The target was a bacterial addiction module antidote protein.

Target sequence: MKHEINDFDPAEYLDNDEMIAGYLSDALETQDPAFIADAIGVVARAKGMKRVAEDAGVSRESLYRALSANGNPEFGTVLKVLASLNIKLIAQPDSVKPHNTAA

Starting nanobody, numbered sequentially along the chain: EVQLVESGGGVVQPGGSLRLSCAASGFTLGNPTMYWYRQAAGIERELIASISKGGRAFYVDSVKGRFTISRDNSENTMYLQMNSLRAEDTGLYYCARFVFYKREDDSGPVYAYIYWGQGTLVTVSS

Co-folded model of the target and the binder:
Amino acid sequence: MKHEINDFDPAEYLDNDEMIAGYLSDALETQDPAFIADAIGVVARAKGMKRVAEDAGVSRESLYRALSANGNPEFGTVLKVLASLNIKLIAQPDSVKPHNTAA
Amino acid sequence: EVQLVESGGGVVQPGGSLRLSCAASGFTLGNPTMYWYRQAAGIERELIASISKGGRAFYVDSVKGRFTISRDNSENTMYLQMNSLRAEDTGLYYCARFVFYKREDDSGPVYAYIYWGQGTLVTVSS
Repeated sequence: MKHEINDFDPAEYLDNDEMIAGYLSDALETQDPAFIADAIGVVARAKGMKRVAEDAGVSRESLYRALSANGNPEFGTVLKVLASLNIKLIAQPDSVKPHNTAA
Repeated sequence: EVQLVESGGGVVQPGGSLRLSCAASGFTLGNPTMYWYRQAAGIERELIASISKGGRAFYVDSVKGRFTISRDNSENTMYLQMNSLRAEDTGLYYCARFVFYKREDDSGPVYAYIYWGQGTLVTVSS
């Protein structure tokens, strides 16, 4: 329910595309828009907010607000930010195989 | 409430193998990525591998090709198969994972929190 250990900073683990994708996938699994926006913001700040804002075609200030827990970014903005981070969204079914016996 | 328990450490000769397990219990939103860290004497803990809910793995260069991480989501257990062990792999091996939760009574943000196990000792010596 709280940070129990050291000065944990997710950005320490976000120094390669694999870690970024894992962190964002975890956030997406929560299905919470505020947390998802904040998580994308954590990655964007780790990569450099100015650069990501330039790539996404928005001001740095607008991007910071949109990618906060209180933000509500337009989906087009989300896609542009993810593209700047070398991330593509892929849909997966919630379940690959249904229960193989009648319940 | 989250609890992580590592096991499988021991003493092994260089070139040998060990398989570590990390059993997780307690509540979290979703099924977050699980991590293996290690800590050699006098050194800070270092991330060595991670695995997502879907099985996407990451390895640092020093273990890539020798270590294999896996997980069993139905048992909330992560594994680390360590092959071709070297003296440099000696240390305490910790698992960690995020705990996500949200207060039910409002639309406030989701909180992220990391929890650590107690560690399991791996000693590689001839």

All structures and binding effects here were computed, not measured.

## Mutant 1: F58Y+Y113I

With F58Y+Y113I, predicted binding came out about equal to the starting design, which remained the reference (the best design so far). In CDR2, Phe58 had lain against target Asn16, Glu18 and Met19, whereas tyrosine kept only Glu18. In CDR3, Ile113 reached target His3 and Phe8, where Tyr113 had made no lasting contact. The pose moved and binder Arg56 lost its salt bridge to target Glu18, so gains and losses may have cancelled.

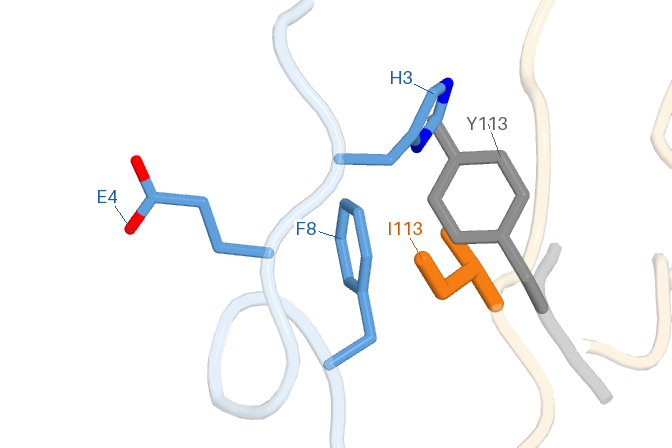
Y113I near target His3, Glu4 and Phe8, with the old side chain gray, the new one orange and target residues blue. The close-ups each come from a single predicted structure, whose polar contacts are dashed; the text goes by what most predictions agree on, which may be fewer bonds.

## Mutant 2: F100D+Y101F

The F100D+Y101F mutant showed reduced predicted binding. In CDR3, Phe100 had rested on target Asp26, Thr30 and Phe35, while Tyr101 had no consistent partner. The mutant could not be placed reliably. Trading an aromatic ring for a negative charge beside target Asp26 was a plausible cause, though neither change was tested alone.

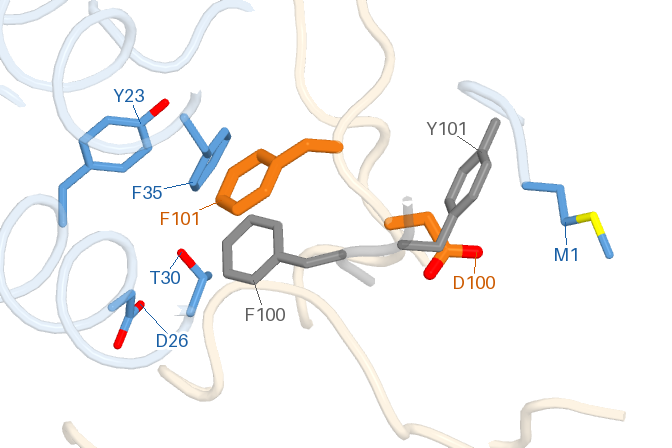
F100D+Y101F overlaid on the reference pose, with target Tyr23, Asp26, Thr30 and Phe35.

## Mutant 3: T33N

Once T33N was in place, the binder was predicted to hold the target more tightly. In CDR1, Thr33 had hydrogen-bonded to target Asp26 through both backbone and side chain. Asparagine kept those bonds and added another to the backbone of target Gly22, probably because its amide reached farther. As the pose adjusted, binder Val110 also met target Asp38 and Ala69. This became the reference.

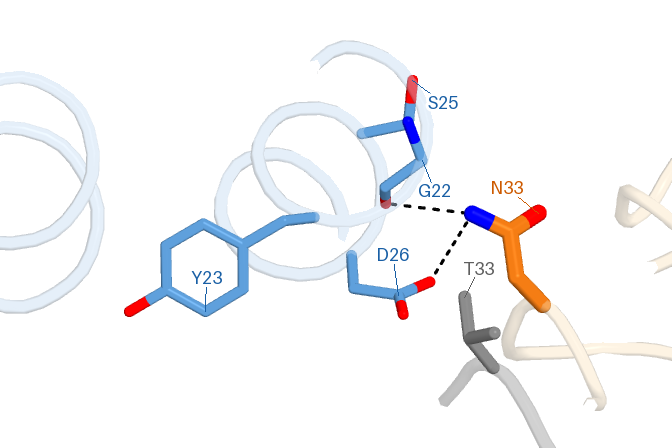
T33N beside target Gly22, Tyr23, Ser25 and Asp26.

## Mutant 4: F98Y+Y111W

The short version for F98Y+Y111W: likely much worse binding. In CDR3, Phe98 had sat against target Tyr23, and Tyr111 against target Ile5. No trustworthy pose emerged afterward. Burying a hydroxyl at 98 could have been costly, but the bulkier ring at 111 could also have contributed.

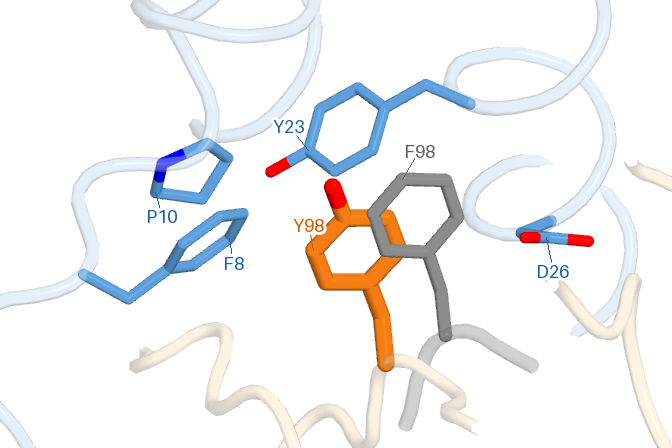
F98Y among target Phe8, Pro10, Tyr23 and Asp26.

## Mutant 5: Y35K

Y35K, when placed in the reference, shifted predicted binding sharply for the worse. Tyr35 in CDR1 had leaned on target Met19 and hydrogen-bonded to target Asp26. Lysine might seem a good match for an acidic helix, but it gave no dependable pose. A flexible, charged chain was presumably a poor substitute for a ring against methionine.

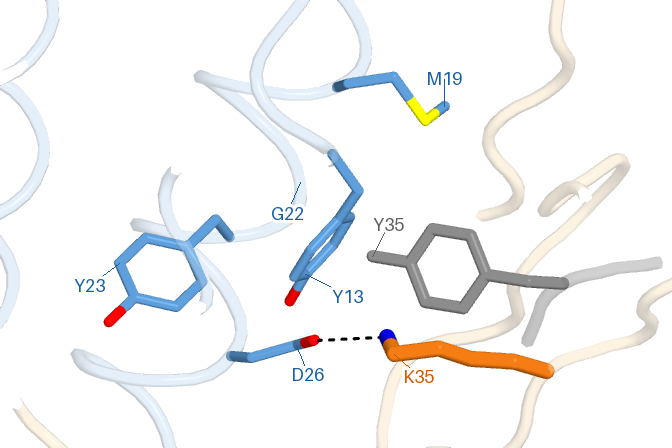
Y35K with target Tyr13, Met19, Tyr23 and Asp26.

## Mutant 6: N33T+K102R

The N33T+K102R mutant was expected to leave the binder less able to bind. Returning to threonine removed the hydrogen bond to target Gly22, and binder Phe100 lost touch with target Thr30. In CDR3, Arg102 preserved lysine's salt bridge to target Asp32 and its contact with target Phe35. Given mutant 3, the reversal at 33 was the likelier cause.

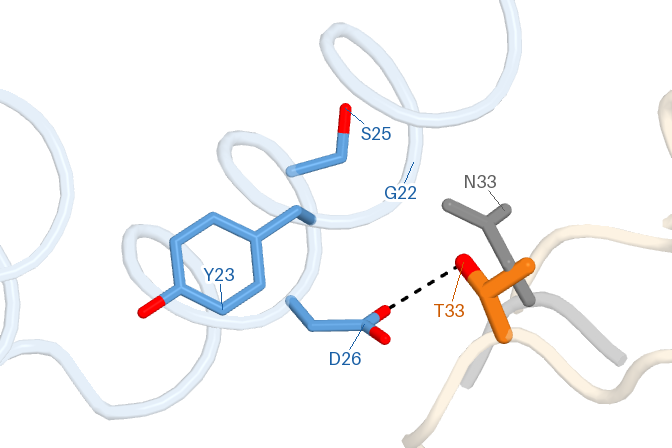
N33T beside target Gly22, Tyr23, Ser25 and Asp26.

## Mutant 7: F98K

With F98K, computed binding came out far weaker than for the reference. The binder gave up the ring that had met target Tyr23, and no convincing complex formed. This single change suggested that position 98 faced a hydrophobic patch, where burying a charge was expensive.

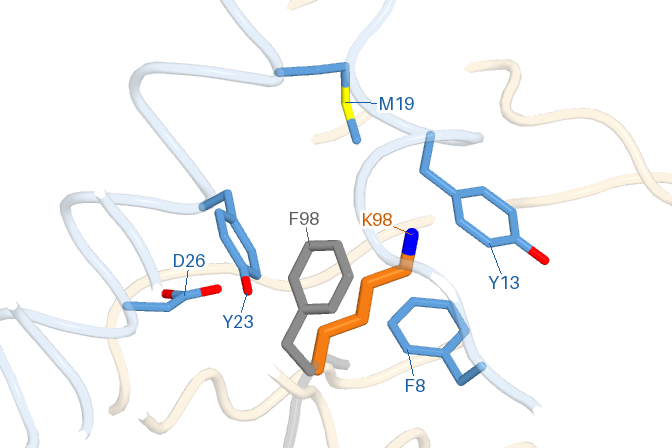
F98K overlaid on the reference pose, with target Phe8, Tyr13, Met19 and Tyr23.

## Mutant 8: R56Q+A112F

The R56Q+A112F mutant showed greatly reduced predicted binding. Arg56 in CDR2 had no stable contact in this reference, while Ala112 in CDR3 was tucked against target Tyr23. Phenylalanine may have been too large for that space, but with paired changes and an uncertain pose, crowding remained a guess.

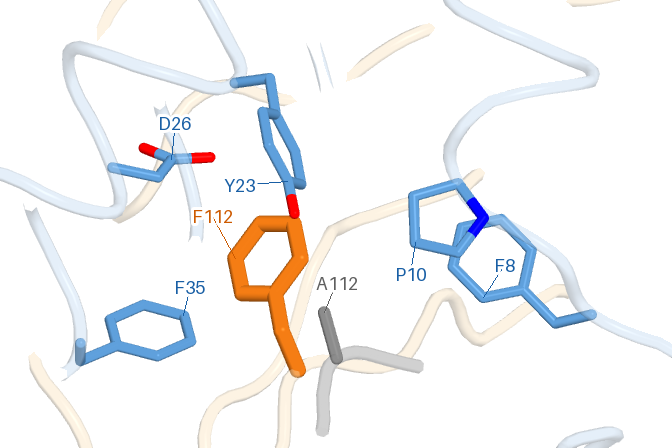
A112F among target Phe8, Pro10, Tyr23 and Phe35.

## Mutant 9: F100W

Once F100W was in place, the modelled binder held the target more loosely. Binder Phe100 had fitted among target Tyr23, Asp26, Ala27, Thr30 and Phe35, and tryptophan kept all but Thr30. Being aromatic was apparently not enough, as the site seemed to prefer the smaller ring.

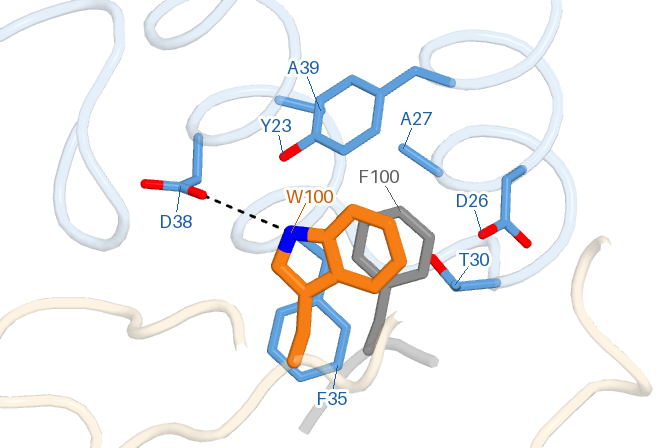
F100W with target Tyr23, Asp26, Ala27, Thr30 and Phe35.

## Mutant 10: K102R+R103D

The short version for K102R+R103D: likely better binding. Both CDR3 changes were carried forward. Arg102 engaged target Asp32 and Phe35 just as lysine had, and position 103 made no persistent contact before or after. The pose moved, bringing binder Phe98 onto target Pro10, but the changed residues' own contacts did not explain the gain.

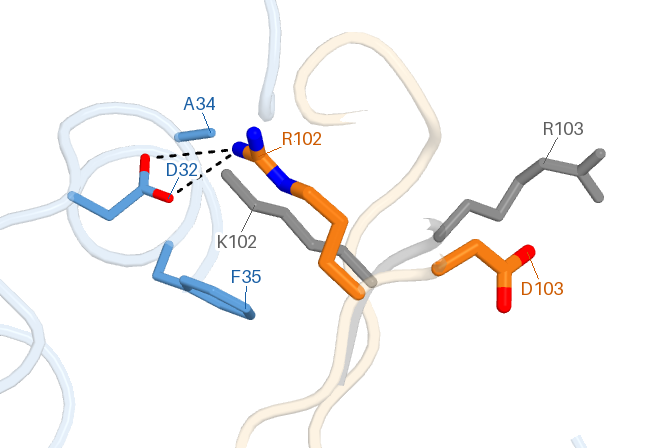
K102R+R103D near target Asp32, Ala34 and Phe35.

## Mutant 11: Y35F+F98L

Y35F+F98L, when placed in the reference, shifted predicted binding very unfavorably. Binder Tyr35 had touched target Met19, and binder Phe98 had spanned target Pro10, Met19, Gly22 and Tyr23. The mutant had no well-defined pose. Leucine may have underfilled that broad patch, though losing the hydroxyl at 35 could have mattered too.

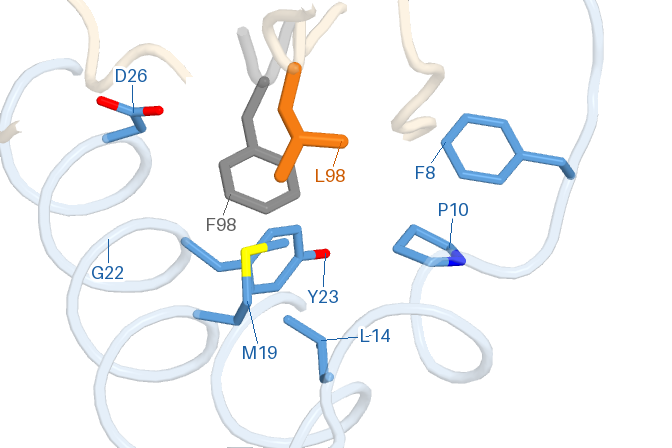
F98L among target Pro10, Met19, Gly22 and Tyr23.

## Mutant 12: Y101E+Y113R

The Y101E+Y113R mutant was predicted to leave the binder far less able to bind. Both CDR3 tyrosines had lain against target Met1, and Tyr113 had also contacted and hydrogen-bonded to target His3. In the altered pose, Glu101 only grazed target Phe35, while Arg113 paired with target Asp7. That salt bridge apparently could not offset the lost ring contacts or the extra negative charge near an acidic target.

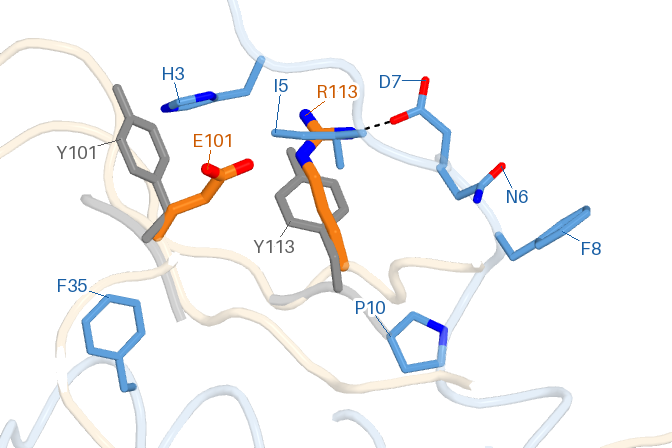
Y101E+Y113R with target His3, Asp7, Phe8 and Phe35.

## Mutant 13: F98W+Y111F

With F98W+Y111F, predicted binding came out stronger, and the pair joined the reference. Binder Trp98 kept target Pro10, Met19 and Tyr23, left Gly22, and extended to Phe8 and Tyr13. Binder Phe111 settled on target Ile5, whereas tyrosine had merely brushed target Phe35. The larger indole plausibly filled the hydrophobic patch better, though its share of the gain was not isolated.

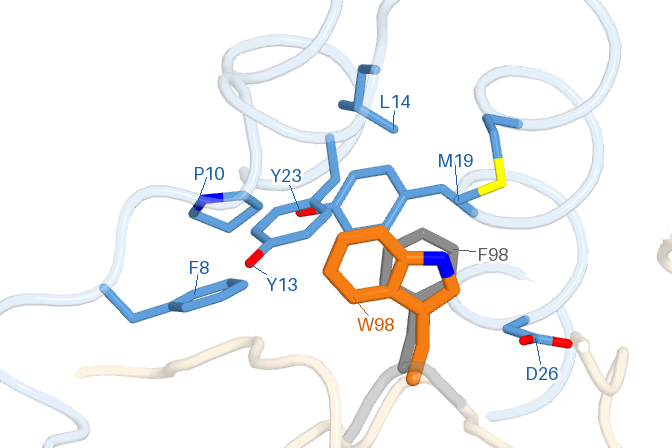
F98W among target Phe8, Pro10, Tyr13, Met19 and Tyr23.

## Mutant 14: Y115F

The Y115F mutant showed essentially unchanged predicted binding and was not kept. Tyr115 in CDR3 had rested on target His3, while phenylalanine found no regular partner. That contact with the target's N-terminal stretch therefore seemed to contribute little.

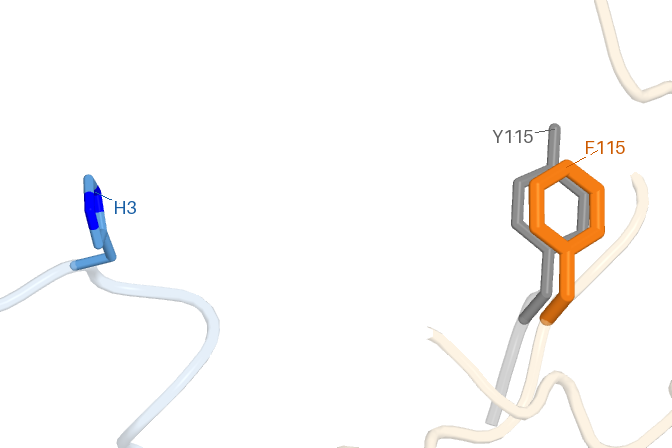
Y115F near target His3.

## Mutant 15: A112S+I114L

Once A112S+I114L was in place, the binder was computed to bind more tightly, and both CDR3 changes were kept. Ser112 stayed against target Tyr23, as alanine had, and added a hydrogen bond to it with little extra bulk. Leu114 retained target Tyr13 and exchanged Phe8 for Met19. Elsewhere, binder Tyr37 reached target Met19 and binder Ser50 hydrogen-bonded to target Glu18. Either change could have driven the gain.

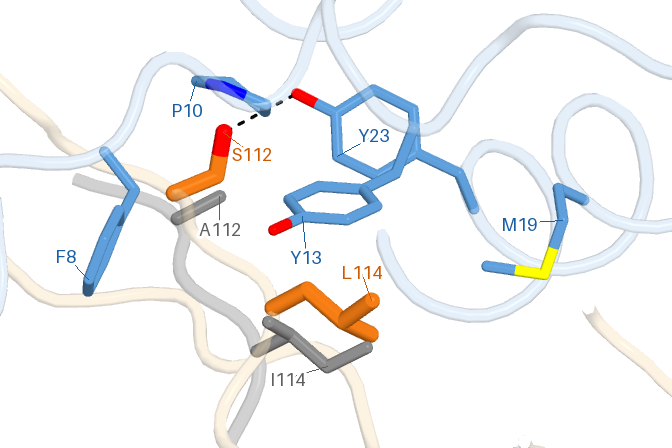
A112S+I114L with target Phe8, Tyr13, Met19 and Tyr23.

## Mutant 16: F100I+S112L

The short version for F100I+S112L: likely worse binding. Binder Ile100 barely reached target Phe35, giving up the ring's broad contact. Binder Leu112 covered target Tyr23, Ala27 and Phe35 but could not make serine's hydrogen bond, and the salt bridge from binder Arg102 to target Asp32 disappeared. Partly refilling the site from a neighboring position did not seem to compensate.

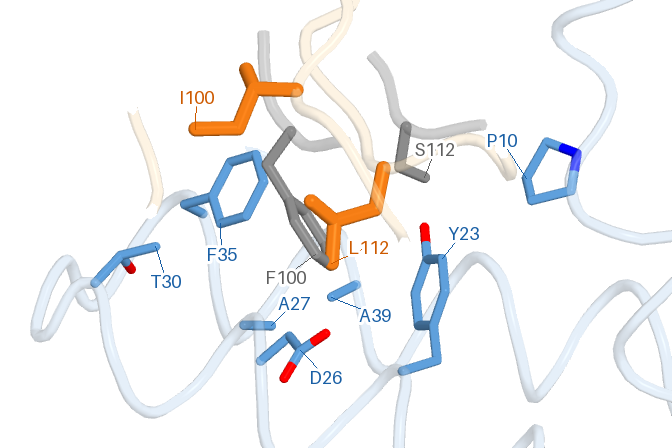
F100I+S112L with target Tyr23, Ala27, Thr30 and Phe35.

## Mutant 17: N33T+Y113R

N33T+Y113R, when placed in the reference, left predicted binding about where it was, so the reference stood. Binder Thr33 again lacked the hydrogen bond to target Gly22, while binder position 113 moved from target Ile5 to Phe8. Binder Trp98 and Leu114 also picked up target Phe8, perhaps balancing the loss. Arginine at 113 thus appeared tolerable here, casting some suspicion on Y101E in mutant 12.

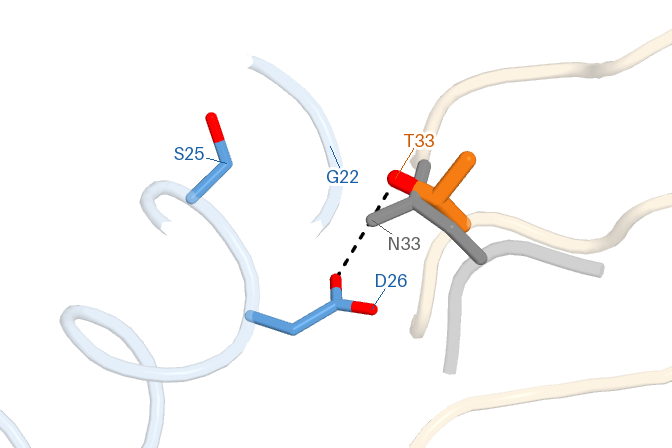
N33T beside target Gly22, Ser25 and Asp26.

## The resulting design

The best design was mutant 15, predicted to bind far better than the start. It carried T33N+F98W+K102R+R103D+Y111F+A112S+I114L.

Final sequence: EVQLVESGGGVVQPGGSLRLSCAASGFTLGNPNMYWYRQAAGIERELIASISKGGRAFYVDSVKGRFTISRDNSENTMYLQMNSLRAEDTGLYYCARWVFYRDEDDSGPVFSYLYWGQGTLVTVSS

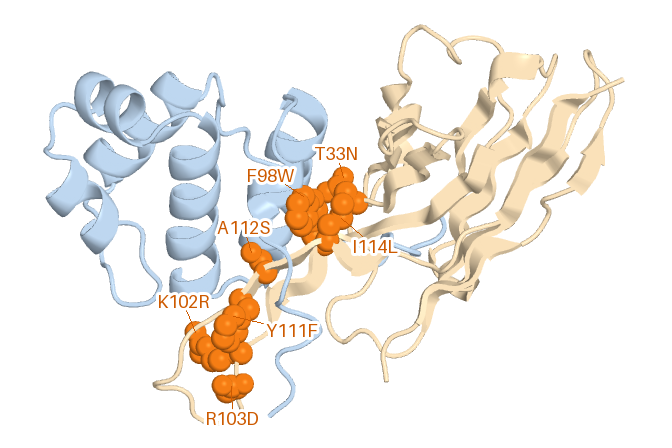
The whole final complex, with the target pale blue, the binder pale orange and side chains that differ from the start as orange spheres.

The predictions favored aromatic CDR3 anchors sized to their sites. Binder Trp98 covered target Pro10, Tyr13, Leu14, Met19 and Tyr23, while binder Phe100 fitted among target Tyr23, Asp26, Ala27, Thr30 and Phe35. Binder Tyr35, Tyr37, Leu47 and Leu114 gathered around target Met19, and position 112 did best with a small side chain, ending as a serine bonded to target Tyr23.

Around that core, they favored polar partners for the target's acidic residues. Binder Asn33 bonded to target Asp26 and the Gly22 backbone, although threonine sufficed alongside Y113R. Binder Lys53, Arg56 and Arg102 formed salt bridges with target Glu29, Glu18 and Asp32, respectively.

The clearest things to avoid, according to the predictions, were lysine at binder position 35 or 98 and tryptophan at 100. Paired changes also argued, less directly, against tyrosine or leucine at 98, aspartate or isoleucine at 100, glutamate at 101 and bulky side chains at 112.